# Side-chain edits in a minibinder against a bacterial TrmH family RNA methyltransferase

The starting design was an 85-residue minibinder that laid two helices against an arginine-rich surface of a bacterial TrmH family RNA methyltransferase. All structures and effects on binding described here came from computation rather than experiment.

Target: MKNLKRNWKSKRKQMTTKQRKMHKINNGENLEDDIEIEFCLVLHRIRSAYNVGSMFRTADGIGVDKIFITGFTQSPSDKEYAFQTKAEKMLSKTALGADKYVAWERQRNITKVIERLKQDGFQVVALEQDGKSVDYKKFQPKKKLALIVGNEPRGIDKRILRKCDKIVEIPMRGSKKSLNVAVALGIAGYEIKSKLIGKFRQ

Starting design: MKKLTKEQREEFDETKSDIRILLDDLKEIYDKGNPDPDEVELLVRFIEESFGELKKKGIIDPEKYEEIEDDVRDFFEKNGLEFRV

Modelled complex:
Amino acid sequence: MKNLKRNWKSKRKQMTTKQRKMHKINNGENLEDDIEIEFCLVLHRIRSAYNVGSMFRTADGIGVDKIFITGFTQSPSDKEYAFQTKAEKMLSKTALGADKYVAWERQRNITKVIERLKQDGFQVVALEQDGKSVDYKKFQPKKKLALIVGNEPRGIDKRILRKCDKIVEIPMRGSKKSLNVAVALGIAGYEIKSKLIGKFRQ
Amino acid sequence: MKKLTKEQREEFDETKSDIRILLDDLKEIYDKGNPDPDEVELLVRFIEESFGELKKKGIIDPEKYEEIEDDVRDFFEKNGLEFRV
Repeated sequence: MKNLKRNWKSKRKQMTTKQRKMHKINNGENLEDDIEIEFCLVLHRIRSAYNVGSMFRTADGIGVDKIFITGFTQSPSDKEYAFQTKAEKMLSKTALGADKYVAWERQRNITKVIERLKQDGFQVVALEQDGKSVDYKKFQPKKKLALIVGNEPRGIDKRILRKCDKIVEIPMRGSKKSLNVAVALGIAGYEIKSKLIGKFRQ
Repeated sequence: MKKLTKEQREEFDETKSDIRILLDDLKEIYDKGNPDPDEVELLVRFIEESFGELKKKGIIDPEKYEEIEDDVRDFFEKNGLEFRV
């Protein structure tokens, strides 16, 4: 099993798989709870560095295991703050340090990311309004899931949607046809994480 | 002139698509009138970074690269924008 790489300069200590199993057995949990859930996020063509930073903070709150930054999306910076660009500073400001705790990598080519995720056993799910989309609350995740959020304001293009296993939407019942992408991530991401925990950790 | 591998071809096509989307966004901002300077600056920077990435990696389909470069340059010149790639 591949471990997700971290972009932080030093690794945090983590419980090994063996240590997690022993801990669960000692607490009376059955071994089915040892199945590792994994939730990744793909930030595709996000124009706003403000929204990218906000989504890093939201991802940390959700417990996202790794973020893939694709297309022209602004990446976090390892420069000292004084030397960061305006966009890097905005991302850092809204992320409030979350960009240093959530593992991430940049890969311009989203198709390569999708292929890698599928090869690693991930269900690839797009958050988008589409004719083939299902209500995010009715969606049933698999234990390894990657959620794609994308392109302000154009949405995720059809070519990418066709490569996804599922498309989920947040139903819009007013006059507006879309939400801010960071808000949409918060709504769908927390619901999906809750389902992952409820379905595979109970 | 070097042939692109399949993987390099896909990366070129994806980056060209990024540039096309960014250019279309710029066109829409100008079509609405009174373009926001901060928004223009952001989109111009993304376009320039995208071209720079292709050049730095040497991932170029010459005919398709020239096509998108010409489209971007024509729009920038028409609207008084500097193209720094």

On the binder's first helix, Glu14, Asp18, Asp25 and Glu28 formed salt bridges among the target's Arg45, Arg47, Arg108, Arg154 and Arg159, while Leu22 rested on target Phe72. The second helix added acidic side chains and set Phe46 against target Arg47 and Phe72. Each mutant was compared with the parent sequence, the best design up to that point.

## 1. D18P and E39D

With D18P and E39D, predicted affinity decreased sharply, and no reliable pose emerged. Binder Asp18 had bridged target Arg45 and Arg108, and binder Glu39 had paired with target Arg47. Proline removes the charge and disrupts helices, while aspartate shortens the reach; either could have contributed.

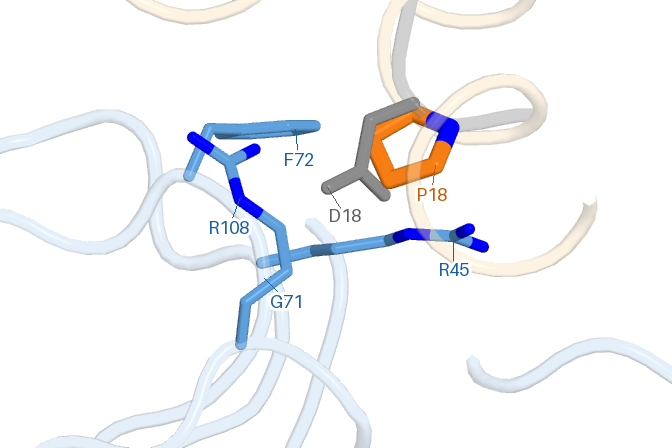
D18P overlaid on the parent pose near target Arg45, Phe72 and Arg108, with the old side chain gray, the new one orange and target residues blue. Here and below, any dashes link polar atoms that lie close in one sampled model; the description keeps to bonds found in a majority of the models.

## 2. D18Q and L22I

The D18Q, L22I mutant was predicted to bind far worse and could not be placed confidently. Glutamine cannot reproduce binder Asp18's salt bridges, and branched isoleucine may fit target Phe72 less well than leucine did.

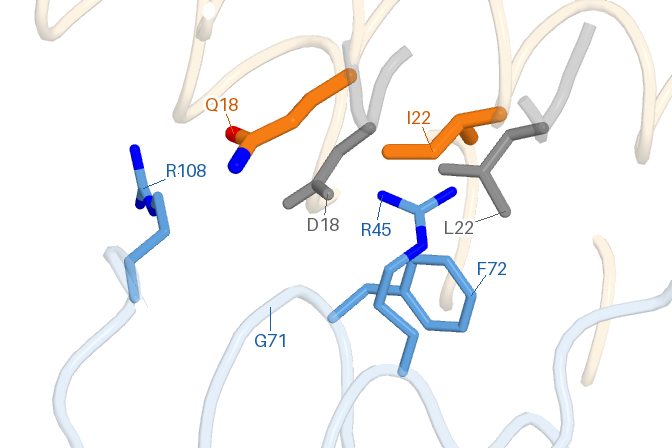
D18Q and L22I beside target Arg45, Phe72 and Arg108.

## 3. L22Y and D25E

L22Y with D25E caused a large decrease in predicted affinity, leaving the pose uncertain. Tyrosine may have crowded target Phe72, or the longer glutamate may have misaligned the salt bridges from binder Asp25 to target Arg47 and Arg154.

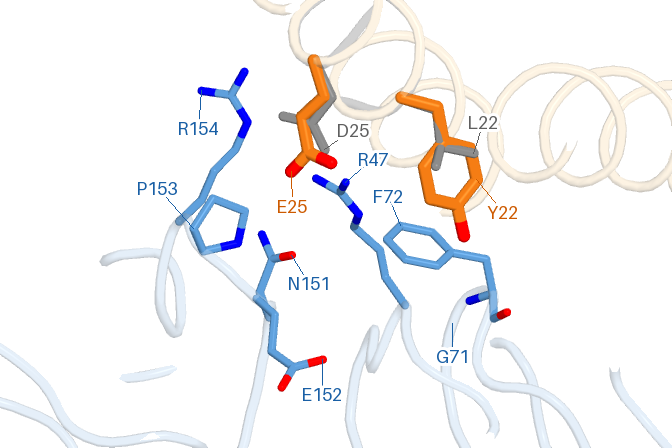
L22Y and D25E overlaid on the parent pose near target Arg47, Phe72 and Arg154.

## 4. L22W and E28R

Combining L22W and E28R gave much worse predicted binding and no dependable complex. Tryptophan added bulk where leucine had met target Phe72, and arginine put a positive charge where glutamate had paired with target Arg154.

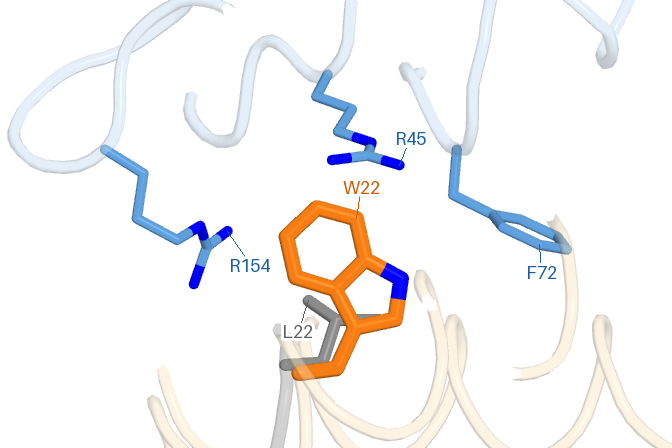
L22W near target Arg45, Phe72 and Arg154.

## 5. E10F and S17L

Predicted affinity increased with E10F and S17L, and both were carried forward. Binder Glu10 had sat near the like-charged target Glu115, whereas phenylalanine lay against target Arg159, Ile160 and Lys163. Binder Leu17 traded serine's hydrogen bond to target Arg45 for packing on Arg45 and Asp157. Added nonpolar contact may have outweighed the salt bridges lost by binder Glu7, Glu28 and Glu53.

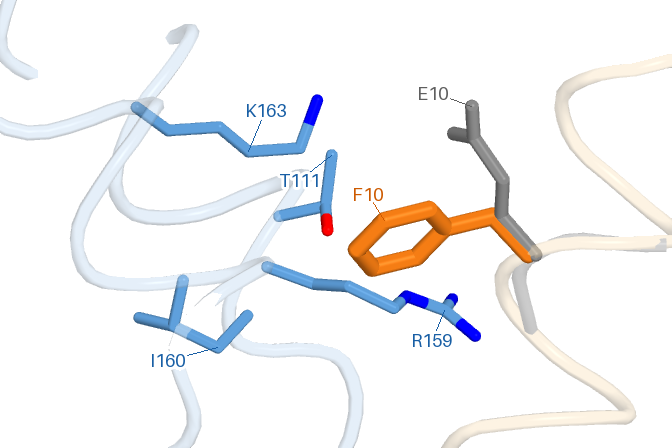
E10F near target Arg159, Ile160 and Lys163, with the old binder overlaid on the new pose.

## 6. D18E and L22K

The mutant carrying D18E and L22K was predicted to bind much worse, with no trustworthy pose. Glutamate kept binder Asp18's charge but lengthened it, and lysine brought positive charge to target Phe72, amid arginines. Either change could have disturbed the fit.

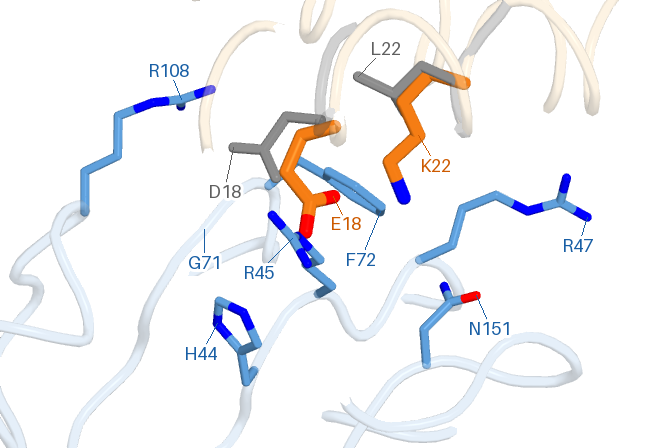
D18E and L22K overlaid on the parent pose near target Arg45, Phe72 and Arg108.

## 7. E11P and E53I

E11P and E53I together decreased predicted affinity. Binder Ile53 lay on target Arg108 as glutamate had, but Pro11 gave up the contact with target Asn109. Binder Phe10 also left target Arg159 and Ile160, suggesting that proline distorted the first helix.

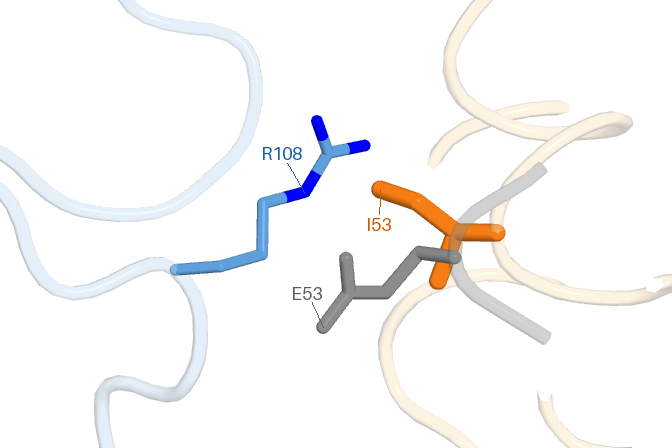
E53I beside target Arg108.

## 8. F10S and E53Y

The F10S, E53Y mutant was predicted to bind better and became the parent sequence. Binder Ser10 exchanged phenylalanine's packing for hydrogen bonds to target Asn109 and Thr111. Binder Tyr53 maintained contact with target Arg108, whose flat, charged group generally suits an aromatic ring. Binder Glu28 also regained its salt bridge to target Arg154.

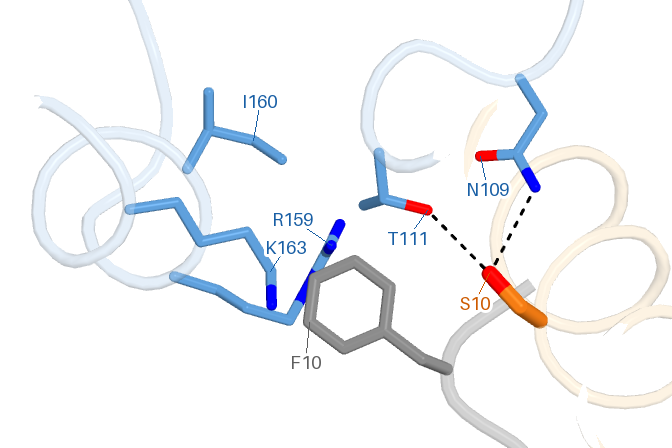
F10S with target Asn109, Thr111, Arg159, Ile160 and Lys163.

## 9. E11D and L42N

After E11D and L42N, predicted affinity increased, and both edits were retained. Where binder Glu11 had simply rested on target Asn109, aspartate hydrogen-bonded to it and formed a salt bridge with target Lys112. Binder Leu42 had only grazed the target, but asparagine hydrogen-bonded to the backbone of target Arg47. These polar links plausibly offset the loss of binder Glu39's salt bridge.

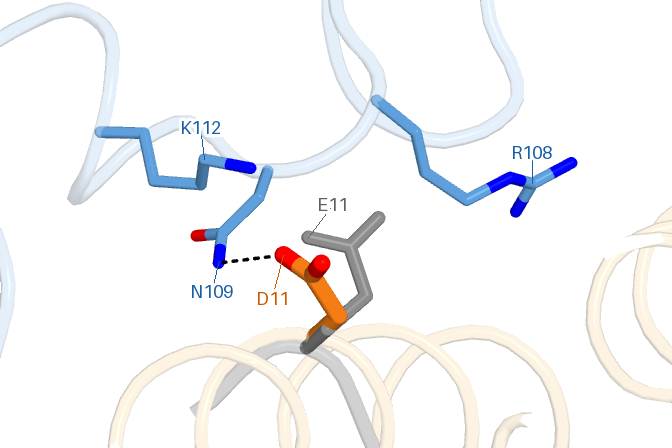
E11D near target Arg108, Asn109 and Lys112.

## 10. V44R and I47L

V44R and I47L left predicted affinity essentially unchanged, so the parent sequence stood. Neither binder position made lasting contact with the target before or after, although binder Glu41 lost a salt bridge to target Lys86.

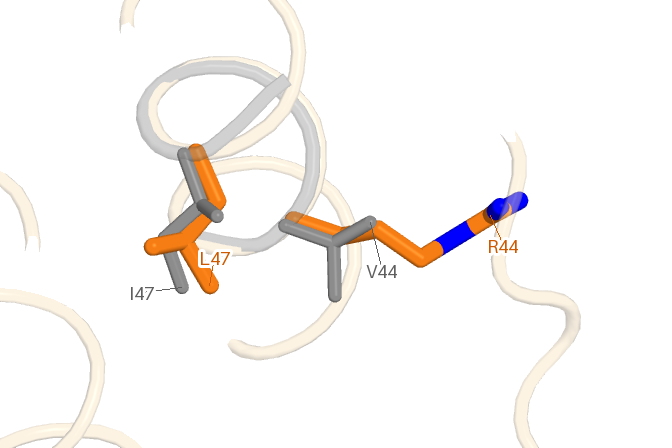
V44R and I47L, with no target residue close enough to draw.

## 11. D18K and E28D

Predicted affinity decreased steeply with D18K and E28D, and the pose became unreliable. Lysine reversed the charge facing target Arg45 and Arg108, probably causing repulsion. The shorter binder Asp28 may also have fallen short of target Arg154.

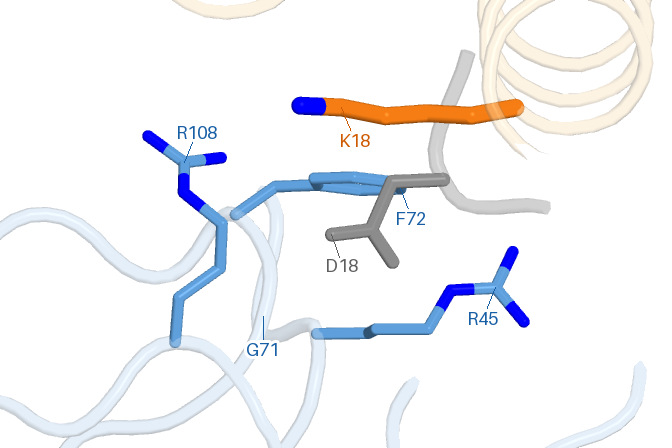
D18K near target Arg45, Gly71, Phe72 and Arg108.

## 12. F46Y and E49A

The F46Y, E49A mutant was predicted to bind about as well as the parent sequence and was not kept. The ring at binder position 46 shifted from target Arg47 and Phe72 to Gln74, apparently an even exchange. Binder Ala49 merely brushed target Arg108, where glutamate had made no steady contact.

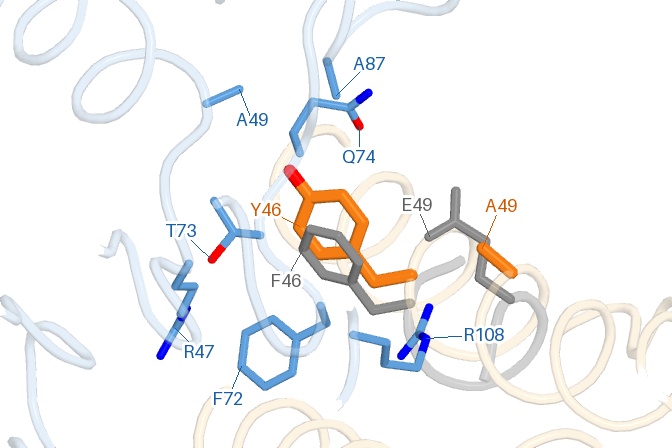
F46Y and E49A with target Arg47, Phe72, Gln74 and Arg108.

## 13. E7D and E39M

E7D with E39M made no clear difference to predicted affinity, and neither was adopted. Binder Asp7 preserved the salt bridge to target Lys112, and methionine, like Glu39 before it, scarcely reached target Arg47.

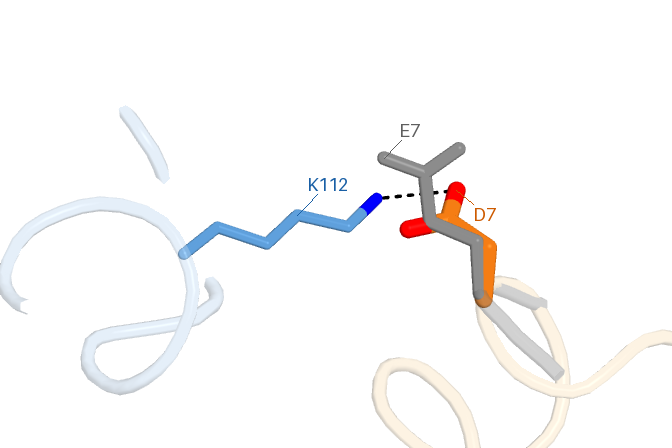
E7D beside target Lys112.

## 14. S10F and F46L

With S10F and F46L, the binder was predicted to bind worse. Binder Phe10 lost serine's hydrogen bonds without recovering its earlier packing, and neighboring Asp11 released target Asn109 and Lys112. Binder Leu46 still met target Phe72 but no longer Arg47. Either set of losses could explain the decrease.

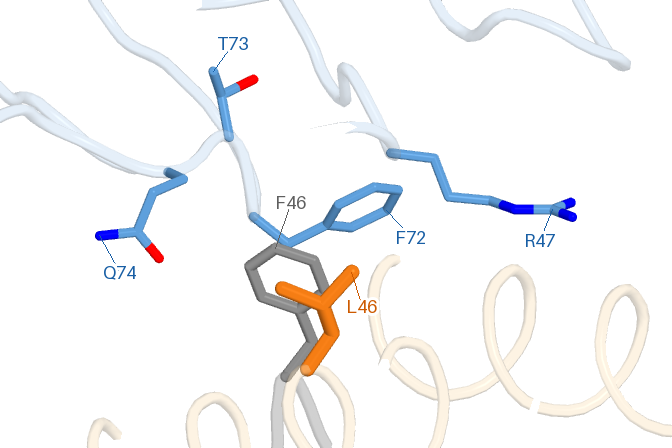
F46L near target Arg47, Phe72, Thr73 and Gln74.

## 15. L17M and I21L

Predicted affinity held steady with L17M and I21L, leaving the parent sequence in place. Both binder positions stayed on target Arg45, while position 21 swapped target Phe72 for Arg154. Similar nonpolar side chains appeared interchangeable here.

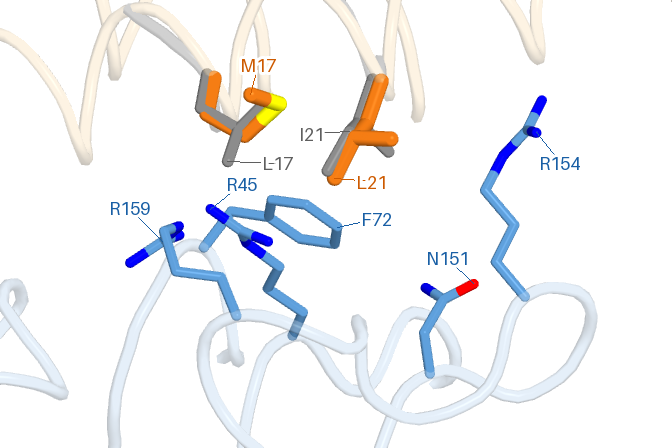
L17M and I21L with target Arg45, Phe72 and Arg154.

## 16. E14Y and D25Y

E14Y and D25Y decreased predicted affinity. Binder Tyr14 gained a backbone hydrogen bond with target Arg45 and lay on Thr111 and Ile160; binder Tyr25 lay on target Arg47, Phe72 and Pro153. These contacts apparently could not replace the original acids' salt bridges to target Arg45, Arg159, Arg47 and Arg154.

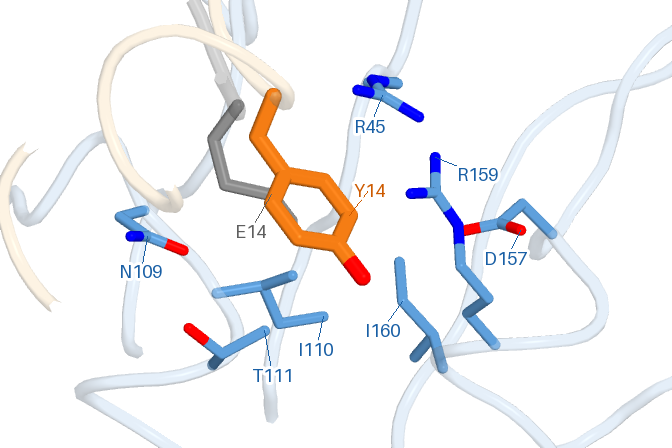
E14Y near target Arg45, Thr111, Arg159 and Ile160.

## 17. E7G and F46W

The E7G, F46W mutant was predicted to bind comparably and did not replace the parent sequence. Binder Gly7 made a backbone hydrogen bond with target Lys112 in place of the salt bridge. Binder Trp46 left target Arg47 but spread across Phe72, Thr73 and Gln74, suggesting room for a larger ring.

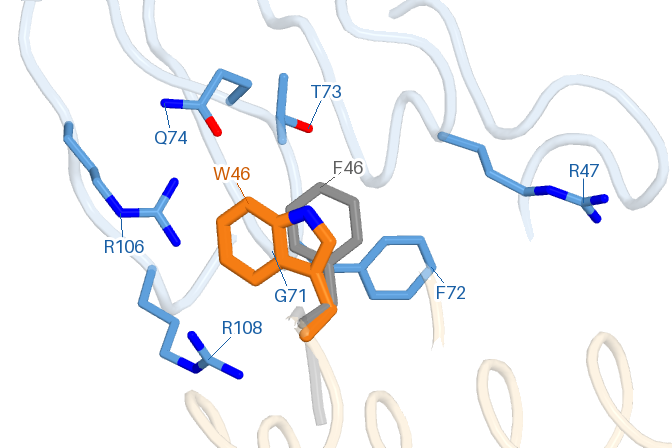
F46W with target Arg47, Phe72, Thr73 and Gln74.

## 18. D11L and T15Y

D11L with T15Y produced a large decrease in predicted affinity. Binder Leu11 touched target Asn109 but lacked aspartate's hydrogen bond and its salt bridge to target Lys112. Binder Tyr15 rested on target Arg108, as threonine had. Hydrogen bonds from binder Ser10 to target Thr111 and from Asn42 to target Arg47 also disappeared, suggesting a wider shift.

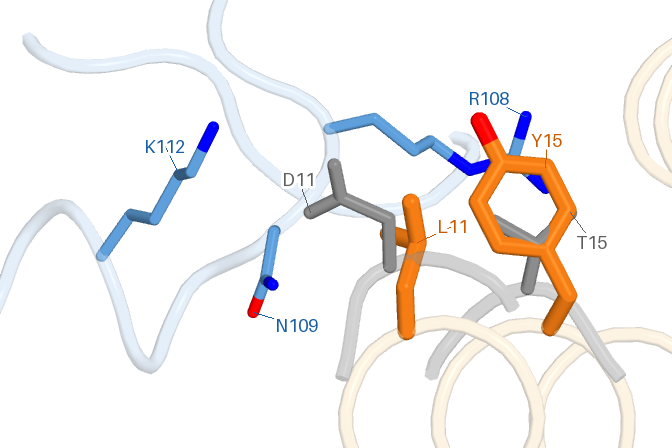
D11L and T15Y near target Arg108, Asn109 and Lys112.

## What the target favored

The best design was mutant 9, which differed from the start by E10S, E11D, S17L, L42N and E53Y. It was predicted to bind far better than the start, with a confidently modelled interface.

Final design: MKKLTKEQRSDFDETKLDIRILLDDLKEIYDKGNPDPDEVENLVRFIEESFGYLKKKGIIDPEKYEEIEDDVRDFFEKNGLEFRV

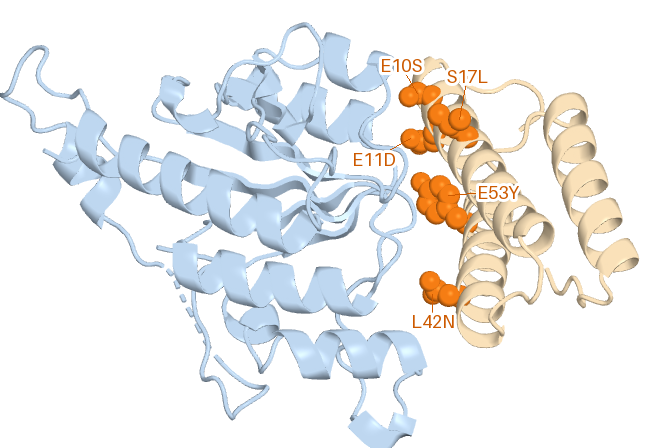
The final complex, with the target pale blue, the binder pale orange and side chains that differ from the start as orange spheres.

Because edits came in pairs, individual contributions remained inferences. The predictions favored acids at binder positions 14, 18, 25 and 28, facing the target's arginines, and leucine at 22 against target Phe72. Every mutant that altered binder Asp18 or Leu22 lost a reliable pose.

Around this core, they favored short polar side chains: binder Ser10 and Asp11 for target Asn109, Thr111 and Lys112, and binder Asn42 for the target Arg47 backbone. Nonpolar residues suited binder positions 17 and 21 over target Arg45, and aromatic rings suited 46 and 53. Binder positions 7, 39, 44, 47 and 49 tolerated the changes tried.

The predictions argued against proline in the first helix, positive charges facing the arginines, and exchanging the central salt bridges or the hydrogen bonds around target Asn109 for bulk.